The target is the mannitol-specific phosphotransferase enzyme IIA component from Actinomycetes.

Target sequence: MTATVLTTDRIVLDGTARTRDEAIAEGARLLEAAGAVTSEYHAAMLAREELTSTFMGNHLAIPHGTNDAKDAIKASAMTIVRYAEPIDWDGDPVRVVAAIAGKNGEHMSVLSALALVFSDEEAVERLLVAPDAETVLAMLGDVNDAVAE

Starting nanobody, numbered sequentially along the chain: QVQLVESGGGMVQPGGSLRLSCAASGFYFILYGMAWVRRAPGKGPEWVSTISGIGNKTYYADSVKGRFTISRDNAKNTLYLQMNSLKPEDTALYYCARDAEPFEASRGGDYAYWGQGTQVTVSS

This is the structural model for those sequences.
């Protein structure tokens, strides 16, 4: 059983948030609109971010809920929001926020795939100027294939 | 299951260099901070160095700063410790260790997973 974690309709290239918490809220709303989470997931994402930052380097943050938020997750999904101006993420600049909901631990493989792509500074620069969601999805490569059945 | 396998230890004269490797499997390597911890004969564990999952933050015990460099290759699931200007006091069994939770990079303390260790001996 294969889940599709990221689709072009879950990629937003003109995000509107200006703060860390607003960006987390924007991602939570997108996850909920996709039918992936209940409304309780937003608070779980904020709580998780307070424990340790989900900043991964190279303008990427990957907000997600703690393990005790499993009941708020209906299906595995990722959303990606890109920002024209950096968001201050506890002192680190973020222009891409990947909000993630993983069912049965599936989010770990998705997060790993995303982090590997974003460890390449040239790839990040290309993503930051990508013209459409299809280009971004192609650059993230096999992220959908990383989710286990 | 988490597996951590160290290699690269050996005998070296004072002032020499060694490079330790740790092959990791059974978990998503890039998501976890990794550490080197050493145990000298008759002593308890001593934290040596920590690196964050993506590799953008590194930390060192004062006793090794400027001589040791921690690094990781996330495409190869491998952690490294370059050890230069080795001293007899660096003689120890060196362990690769992983934090319990993703995105942590603990500086000292109890780690959830450990390798079997690789011996480093610095003597004339």
């Amino acid at each position: 059983m294969t889940a599709t974690v990221l689709t072009t309709d879950r990629i937003v290239l003109d995000g509107t948030a200006r703060t860390r918490d607003e960006a987390i809220a924007e991602g939570a709303r997108l996850l909920e609109a996709a039918g992936a989470v209940t409304s309780e997931y937003h608070a779980a994402m904020l709580a998780r971010e307070e424990l340790t930052s989900t900043f991964m380097g190279n303008h990427l943050a990957i907000p997600h809920g703690t393990n005790d938020a499993k009941d708020a997750i209906k299906a595995s999904a990722m959303t990606i929001v890109r920002y024209a101006e950096p968001i201050d993420w506890d002192g680190d600049p973020v222009r891409v926020v990947a909000a993630i909901a993983g069912k049965n631990g599936e989010h770990m493989s998705v997060l790993s795939a995303l982090a590997l792509v974003f460890s390449d500074e040239e790839a990040v620069e290309r993503l930051l100027v990508a013209p459409d969601a299809e280009t971004v999805l192609a650059m993230l490569g096999d992220v959908n294939d990383a989710v286990a059945e | 299951q988490v597996q951590l396998v160290e290699s690269g230890g050996g005998m070296v004269q004072p002032g020499g260099s060694l490079r330790l490797s740790c092959a990791a499997s059974g978990f998503y390597f890039i998501l976890y901070g990794m550490a080197w911890v050493r145990r000298a004969p008759g002593k308890g564990p001593e934290w040596v160095s920590t690196i964050s999952g993506i590799g953008n933050k590194t930390y060192y015990a004062d006793s090794v700063k400027g001589r040791f460099t921690i690094s990781r290759d996330n495409a190869k699931n491998t952690l490294y410790l370059q050890m230069n200007s080795l001293k007899p006091e660096d003689t120890a069994l060196y362990y690769c260790a992983r934090d319990a939770e993703p995105f942590e990079a603990s500086r000292g303390g109890d780690y959830a997973y450990w390798g079997q260790g690789t011996q480093v001996t610095v003597s004339s």

Every structure and every effect on binding described here is computed rather than measured.

In silico, the binder mutations Y28L, L31V, I54L and F103Y should greatly lower affinity relative to the starting design. Originally, binder Y28 and L31 in CDR1 rest against the target helix carrying M108 and S112, I54 meets target M56, and F103 lies among target M56, I62, H64 and L111. The variant cannot be placed reliably. Smaller CDR1 side chains, or a hydroxyl in a largely nonpolar site, could be responsible.

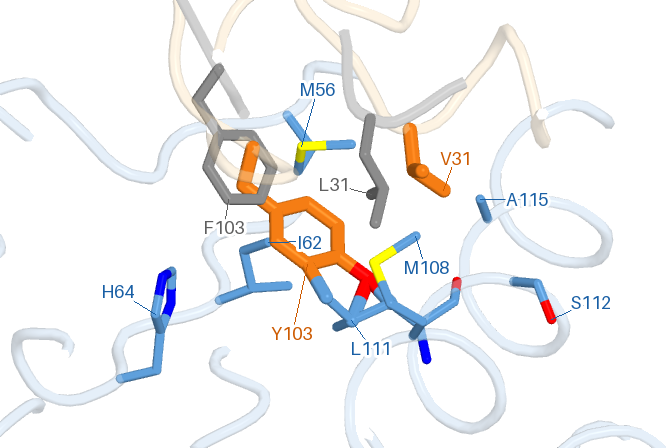
Binder F103Y and L31V near target M56, I62, H64 and L111, with old side chains gray, new ones orange and target residues blue. Here and below, any dashes link polar atoms that lie close in one sampled model; some don't hold up in repeat predictions, and the text doesn't count them.

If the combination of Y28H, I30L, P102Y and F103Y is tested, it should come out far behind the running best, still the starting design. There, binder I30 sits against target S112, A115 and L116, and P102 against target M108. No dependable complex emerges for the variant, so a poorer fit along the helix cannot be distinguished from crowding by two tyrosines in CDR3.

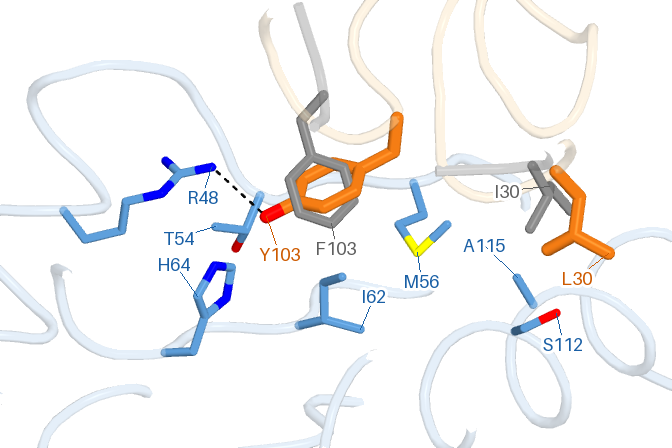
Binder F103Y and I30L near target M56, H64, S112 and A115.

Engineered into the running best, I30S, L31Y and Y32R are predicted to loosen binding sharply. The original residues together cover the target helix from M108 to L116, with binder Y32 on M108. Their replacements have no trustworthy position in the model, but polar and charged groups plausibly make poor partners for this partly hydrophobic surface.

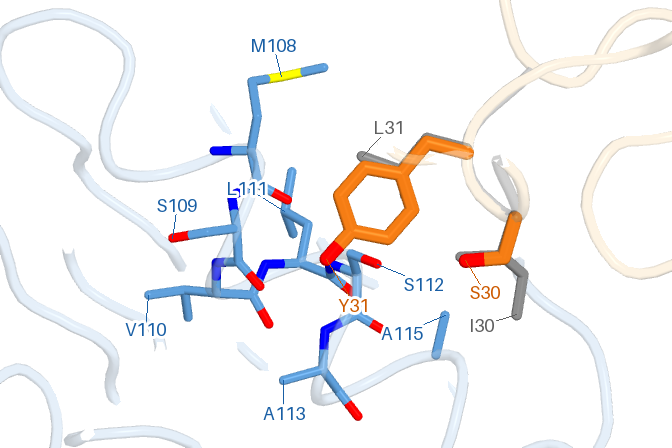
Binder L31Y and I30S, laid onto the earlier design's pose, near target M108, L111, S112 and A115.

In silico, T58I, R107P and D110N should not appreciably alter affinity. None of these binder positions holds a lasting contact with the target, before or after mutation. A salt bridge appears elsewhere, between binder E104 and target R48, but brings no evident net benefit, and the mutations are not kept.

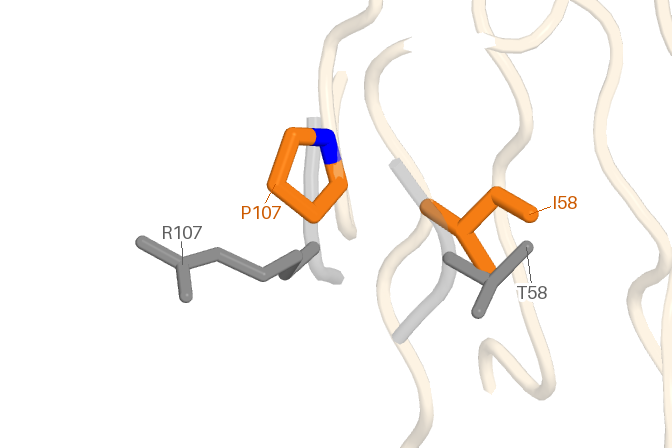
Binder T58I and R107P, with no target residue close enough to draw.

If a variant bearing I54V, P102L, A105G and R107P is tested, it should fall behind the running best. Binder I54 and P102 originally touch target M56 and M108, respectively, whereas A105 and R107 have no steady partner. The new arrangement is uncertain. Exchanging prolines and adding glycine changes backbone freedom, and may reshape CDR3.

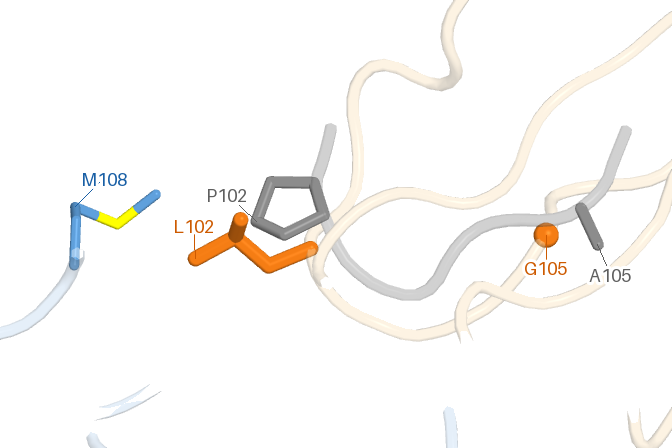
Binder P102L and A105G, shown with target M108.

Introduced into the running best, N56T, P102I, R107P and D110N are expected to preserve binding. Binder position 56 trades marginal contact with target F55 and G57 for marginal contact with target M56. Binder I102 only grazes target M108 and L111, where proline lay firmly on M108. No substantial interaction is added, and the starting design stays.

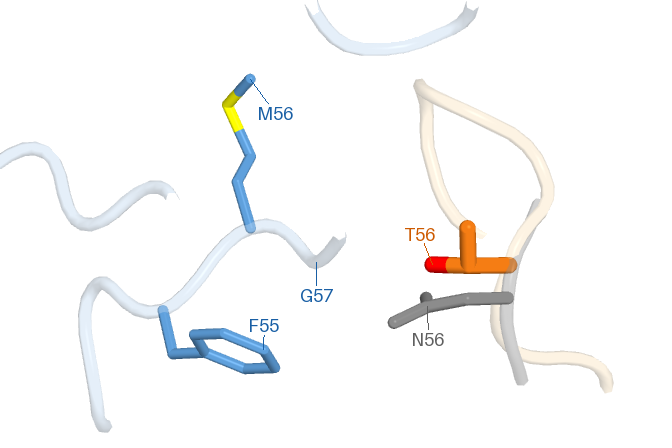
Binder N56T beside target F55, M56 and G57.

In silico, P102I, F103V and E104A should raise affinity, and this variant becomes the running best. Binder position 102 leaves target M108 to lie against H64 and form a backbone hydrogen bond with target R48. Binder V103 keeps the phenylalanine's contacts with target M56 and I62, gives up H64 and L111, and gains T54. Binder A104 brushes target R48 and T52, where glutamate had no stable contact. Since P102I brought no gain in a variant retaining F103, the smaller valine may make room for isoleucine at target H64, although no mutation is isolated.

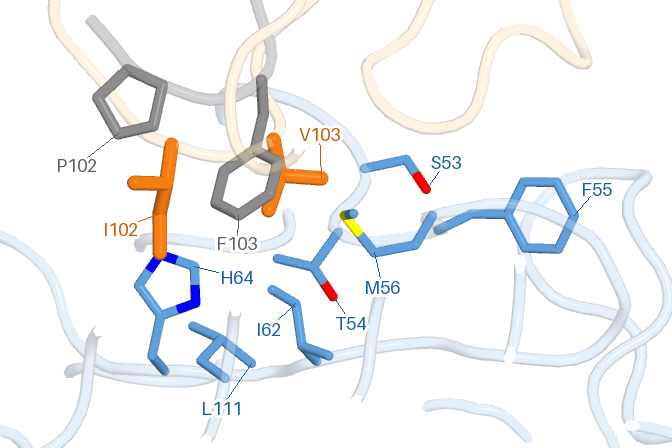
Binder F103V and P102I near target T54, M56, I62 and H64.

If Y28W, L31I and V103T are tested together, they should trail the running best by a wide margin. The first two alter side chains seated on target M108 and S112, while the third puts a hydroxyl where valine meets target T54, M56 and I62. With no credible binding geometry for the variant, both shape mismatch and added polarity remain possible explanations.

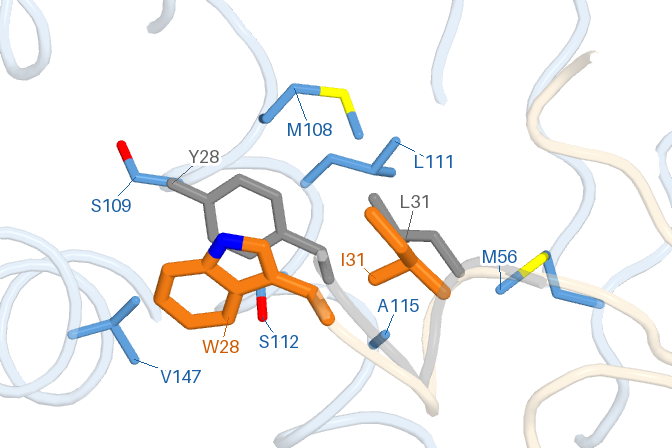
Binder L31I and Y28W near target M108, S109, L111 and S112.

Built into the running best, Y28R, N56S, I102V and V103I are predicted to weaken binding greatly. They remove the aromatic ring from target M108, S109 and S112, shorten a residue skimming the target's F55 to N58 loop, and swap the side chains facing target H64 and I62. The swap is chemically mild but redistributes bulk. The resulting model is too uncertain to show which change matters.

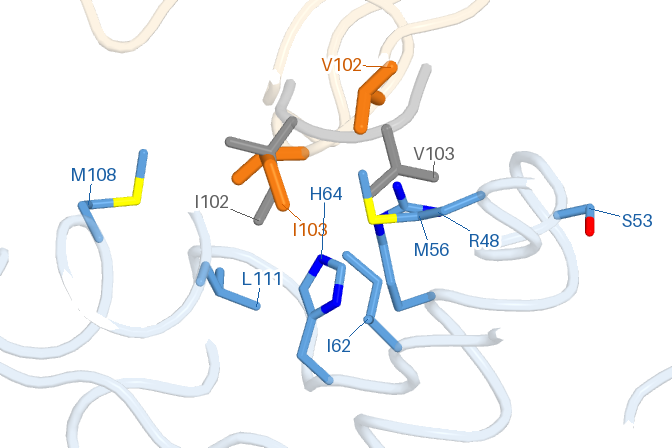
Binder V103I and I102V near target R48, M56, I62 and H64.

In silico, G55S, N56T, I102P and V103F should lower affinity. Binder F103 regains its original contacts, but P102 engages nothing steadily, losing target H64 and the hydrogen bond to R48. In CDR2, S55 makes no lasting contact, T56 settles on target G57, and I54 gains target A115. The loss at position 102 seems to outweigh these additions.

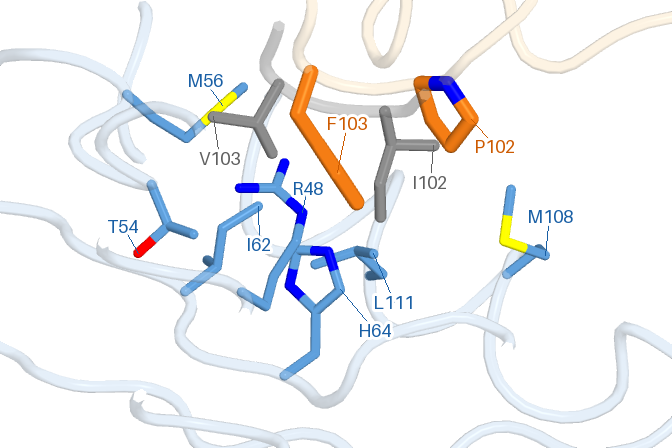
Binder V103F and I102P near target R48, M56, H64 and L111.

If the set Y28K, I30L, L31K and I102F is tested, it should finish far behind the running best. Two lysines replace binder residues that cover target M108, and a bulky ring replaces the isoleucine against target H64. The new contacts cannot be established, though burying a charge where binder L31 meets target L111 would probably be costly.

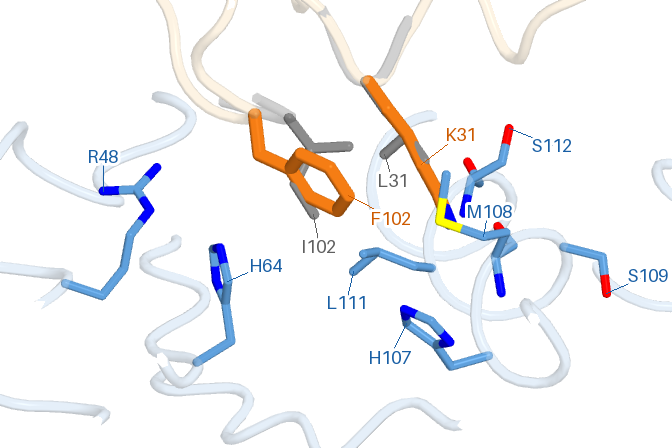
Binder I102F and L31K, laid onto the earlier design's pose, near target R48, H64, M108 and L111.

Engineered into the running best, L31S, K57N and E101Q are expected to loosen binding severely. Before mutation, binder L31 lies on the target helix, K57 rests on target F55 and forms a salt bridge with D92, and E101 just reaches target R48 and N67. The variant finds no convincing placement, perhaps because it sacrifices both hydrophobic surface and a charge pair.

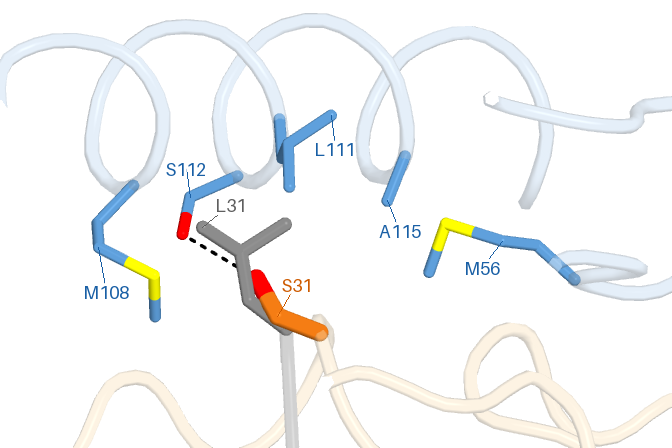
Binder L31S near target M108, L111 and S112.

In silico, Y28K, I54V and N56D should reduce affinity. Binder K28 retains target S109 and S112 and reaches E149, but loses M108. Whereas binder I54 spans target M56, G57, F118 and S119, the shorter valine holds only M56. Binder D56, like the asparagine, merely skims the target loop. Reduced nonpolar packing at positions 28 and 54 is a reasonable explanation.

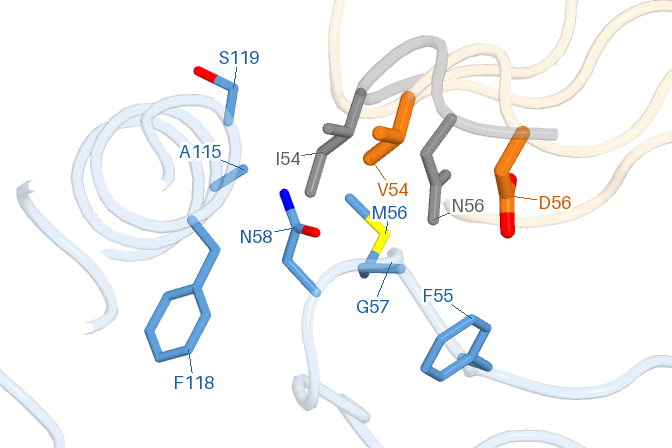
Binder I54V and N56D near target M56, G57, F118 and S119.

If I30L, E101T, V103Y and A104Y are tested together, they should come out far behind the running best. Leucine shifts the branching of the side chain on target S112, A115 and L116, and threonine removes a negative charge near target R48. Tyrosines replace small residues beside target T52, T54 and M56. Crowding is plausible, but no reliable complex is available to confirm it.

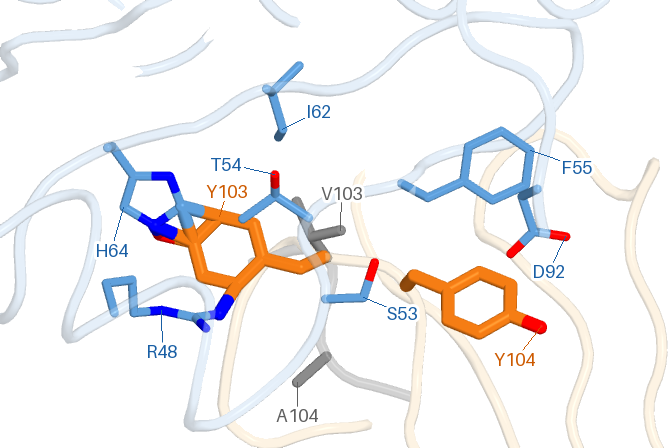
Binder V103Y and A104Y near target R48, T54, I62 and H64.

Added to the running best, G55S, N56T, V103G and Y111F are predicted to leave binding about the same, and are not adopted. Binder G103 keeps only faint contact with the valine's target partners, T54, M56 and I62. Meanwhile, binder T56 gains packing against target G57, E101 against target R48, and I102 against target I62, which may compensate. Binder positions 55 and 111 still lack steady contacts.

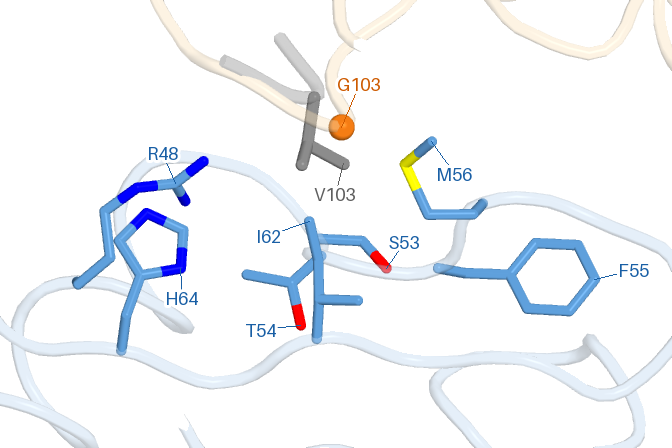
Binder V103G near target S53, T54, F55, M56 and I62.

In silico, G55S, N56T, T58I and Y111F should raise affinity, and all four are carried forward. Where asparagine only skimmed the loop, binder T56 hydrogen bonds to the backbone of target M56 and lies against G57. Binder I54 also gains target A115. Positions 55, 58 and 111 make no steady contact before or after, so T56 is the likeliest direct contributor. However, N56T also occurs in variants that bring no gain, so any benefit probably depends on context, such as retaining I102 and V103 or adding I58.

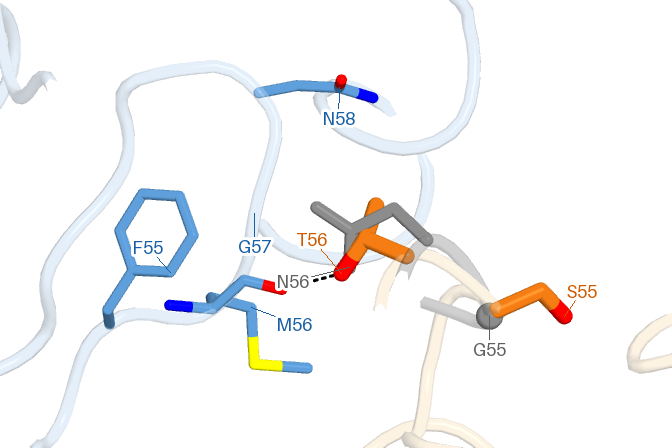
Binder N56T and G55S beside target F55, M56, G57 and N58.

This variant is the overall best, combining G55S, N56T, T58I, P102I, F103V, E104A and Y111F. It is predicted to bind far better than the starting design, with moderate confidence in the modelled interface.

Final sequence: QVQLVESGGGMVQPGGSLRLSCAASGFYFILYGMAWVRRAPGKGPEWVSTISGISTKIYYADSVKGRFTISRDNAKNTLYLQMNSLKPEDTALYYCARDAEIVAASRGGDFAYWGQGTQVTVSS

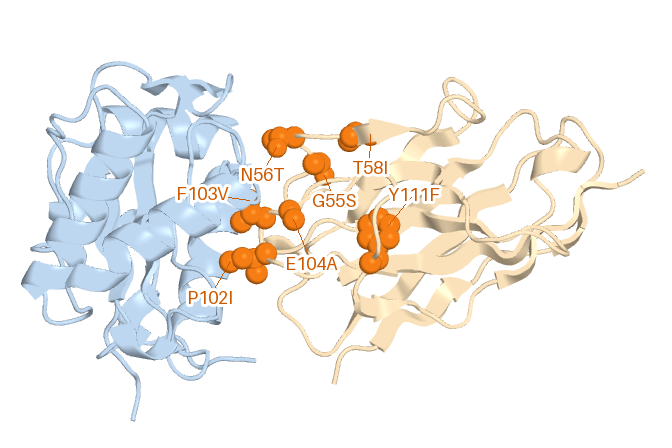
The final complex, with the target pale blue, the binder pale orange and side chains that differ from the start as orange spheres.

Against this target, the predictions favor aromatic and aliphatic CDR1 side chains, namely Y28, I30, L31 and Y32, on the target helix from M108 to L116. In CDR2 they favor isoleucine at 54, long enough to span target M56 and A115, a small hydrogen-bonding threonine at 56, and lysine at 57 to pair with target D92. In CDR3, acidic E101 pairs with target R48, I102 adds a backbone hydrogen bond to R48 while covering target H64 and M108, and compact V103 fits against target T54, M56 and I62.

The predictions argue against disturbing binder I30 or L31, since every variant that does so fares far worse, even with conservative replacements. They also discourage replacing Y28, shortening I54, removing the charge of K57, or adding aromatic bulk at 102 to 104. Because all mutations come in groups, these preferences apply most securely to the combinations modelled.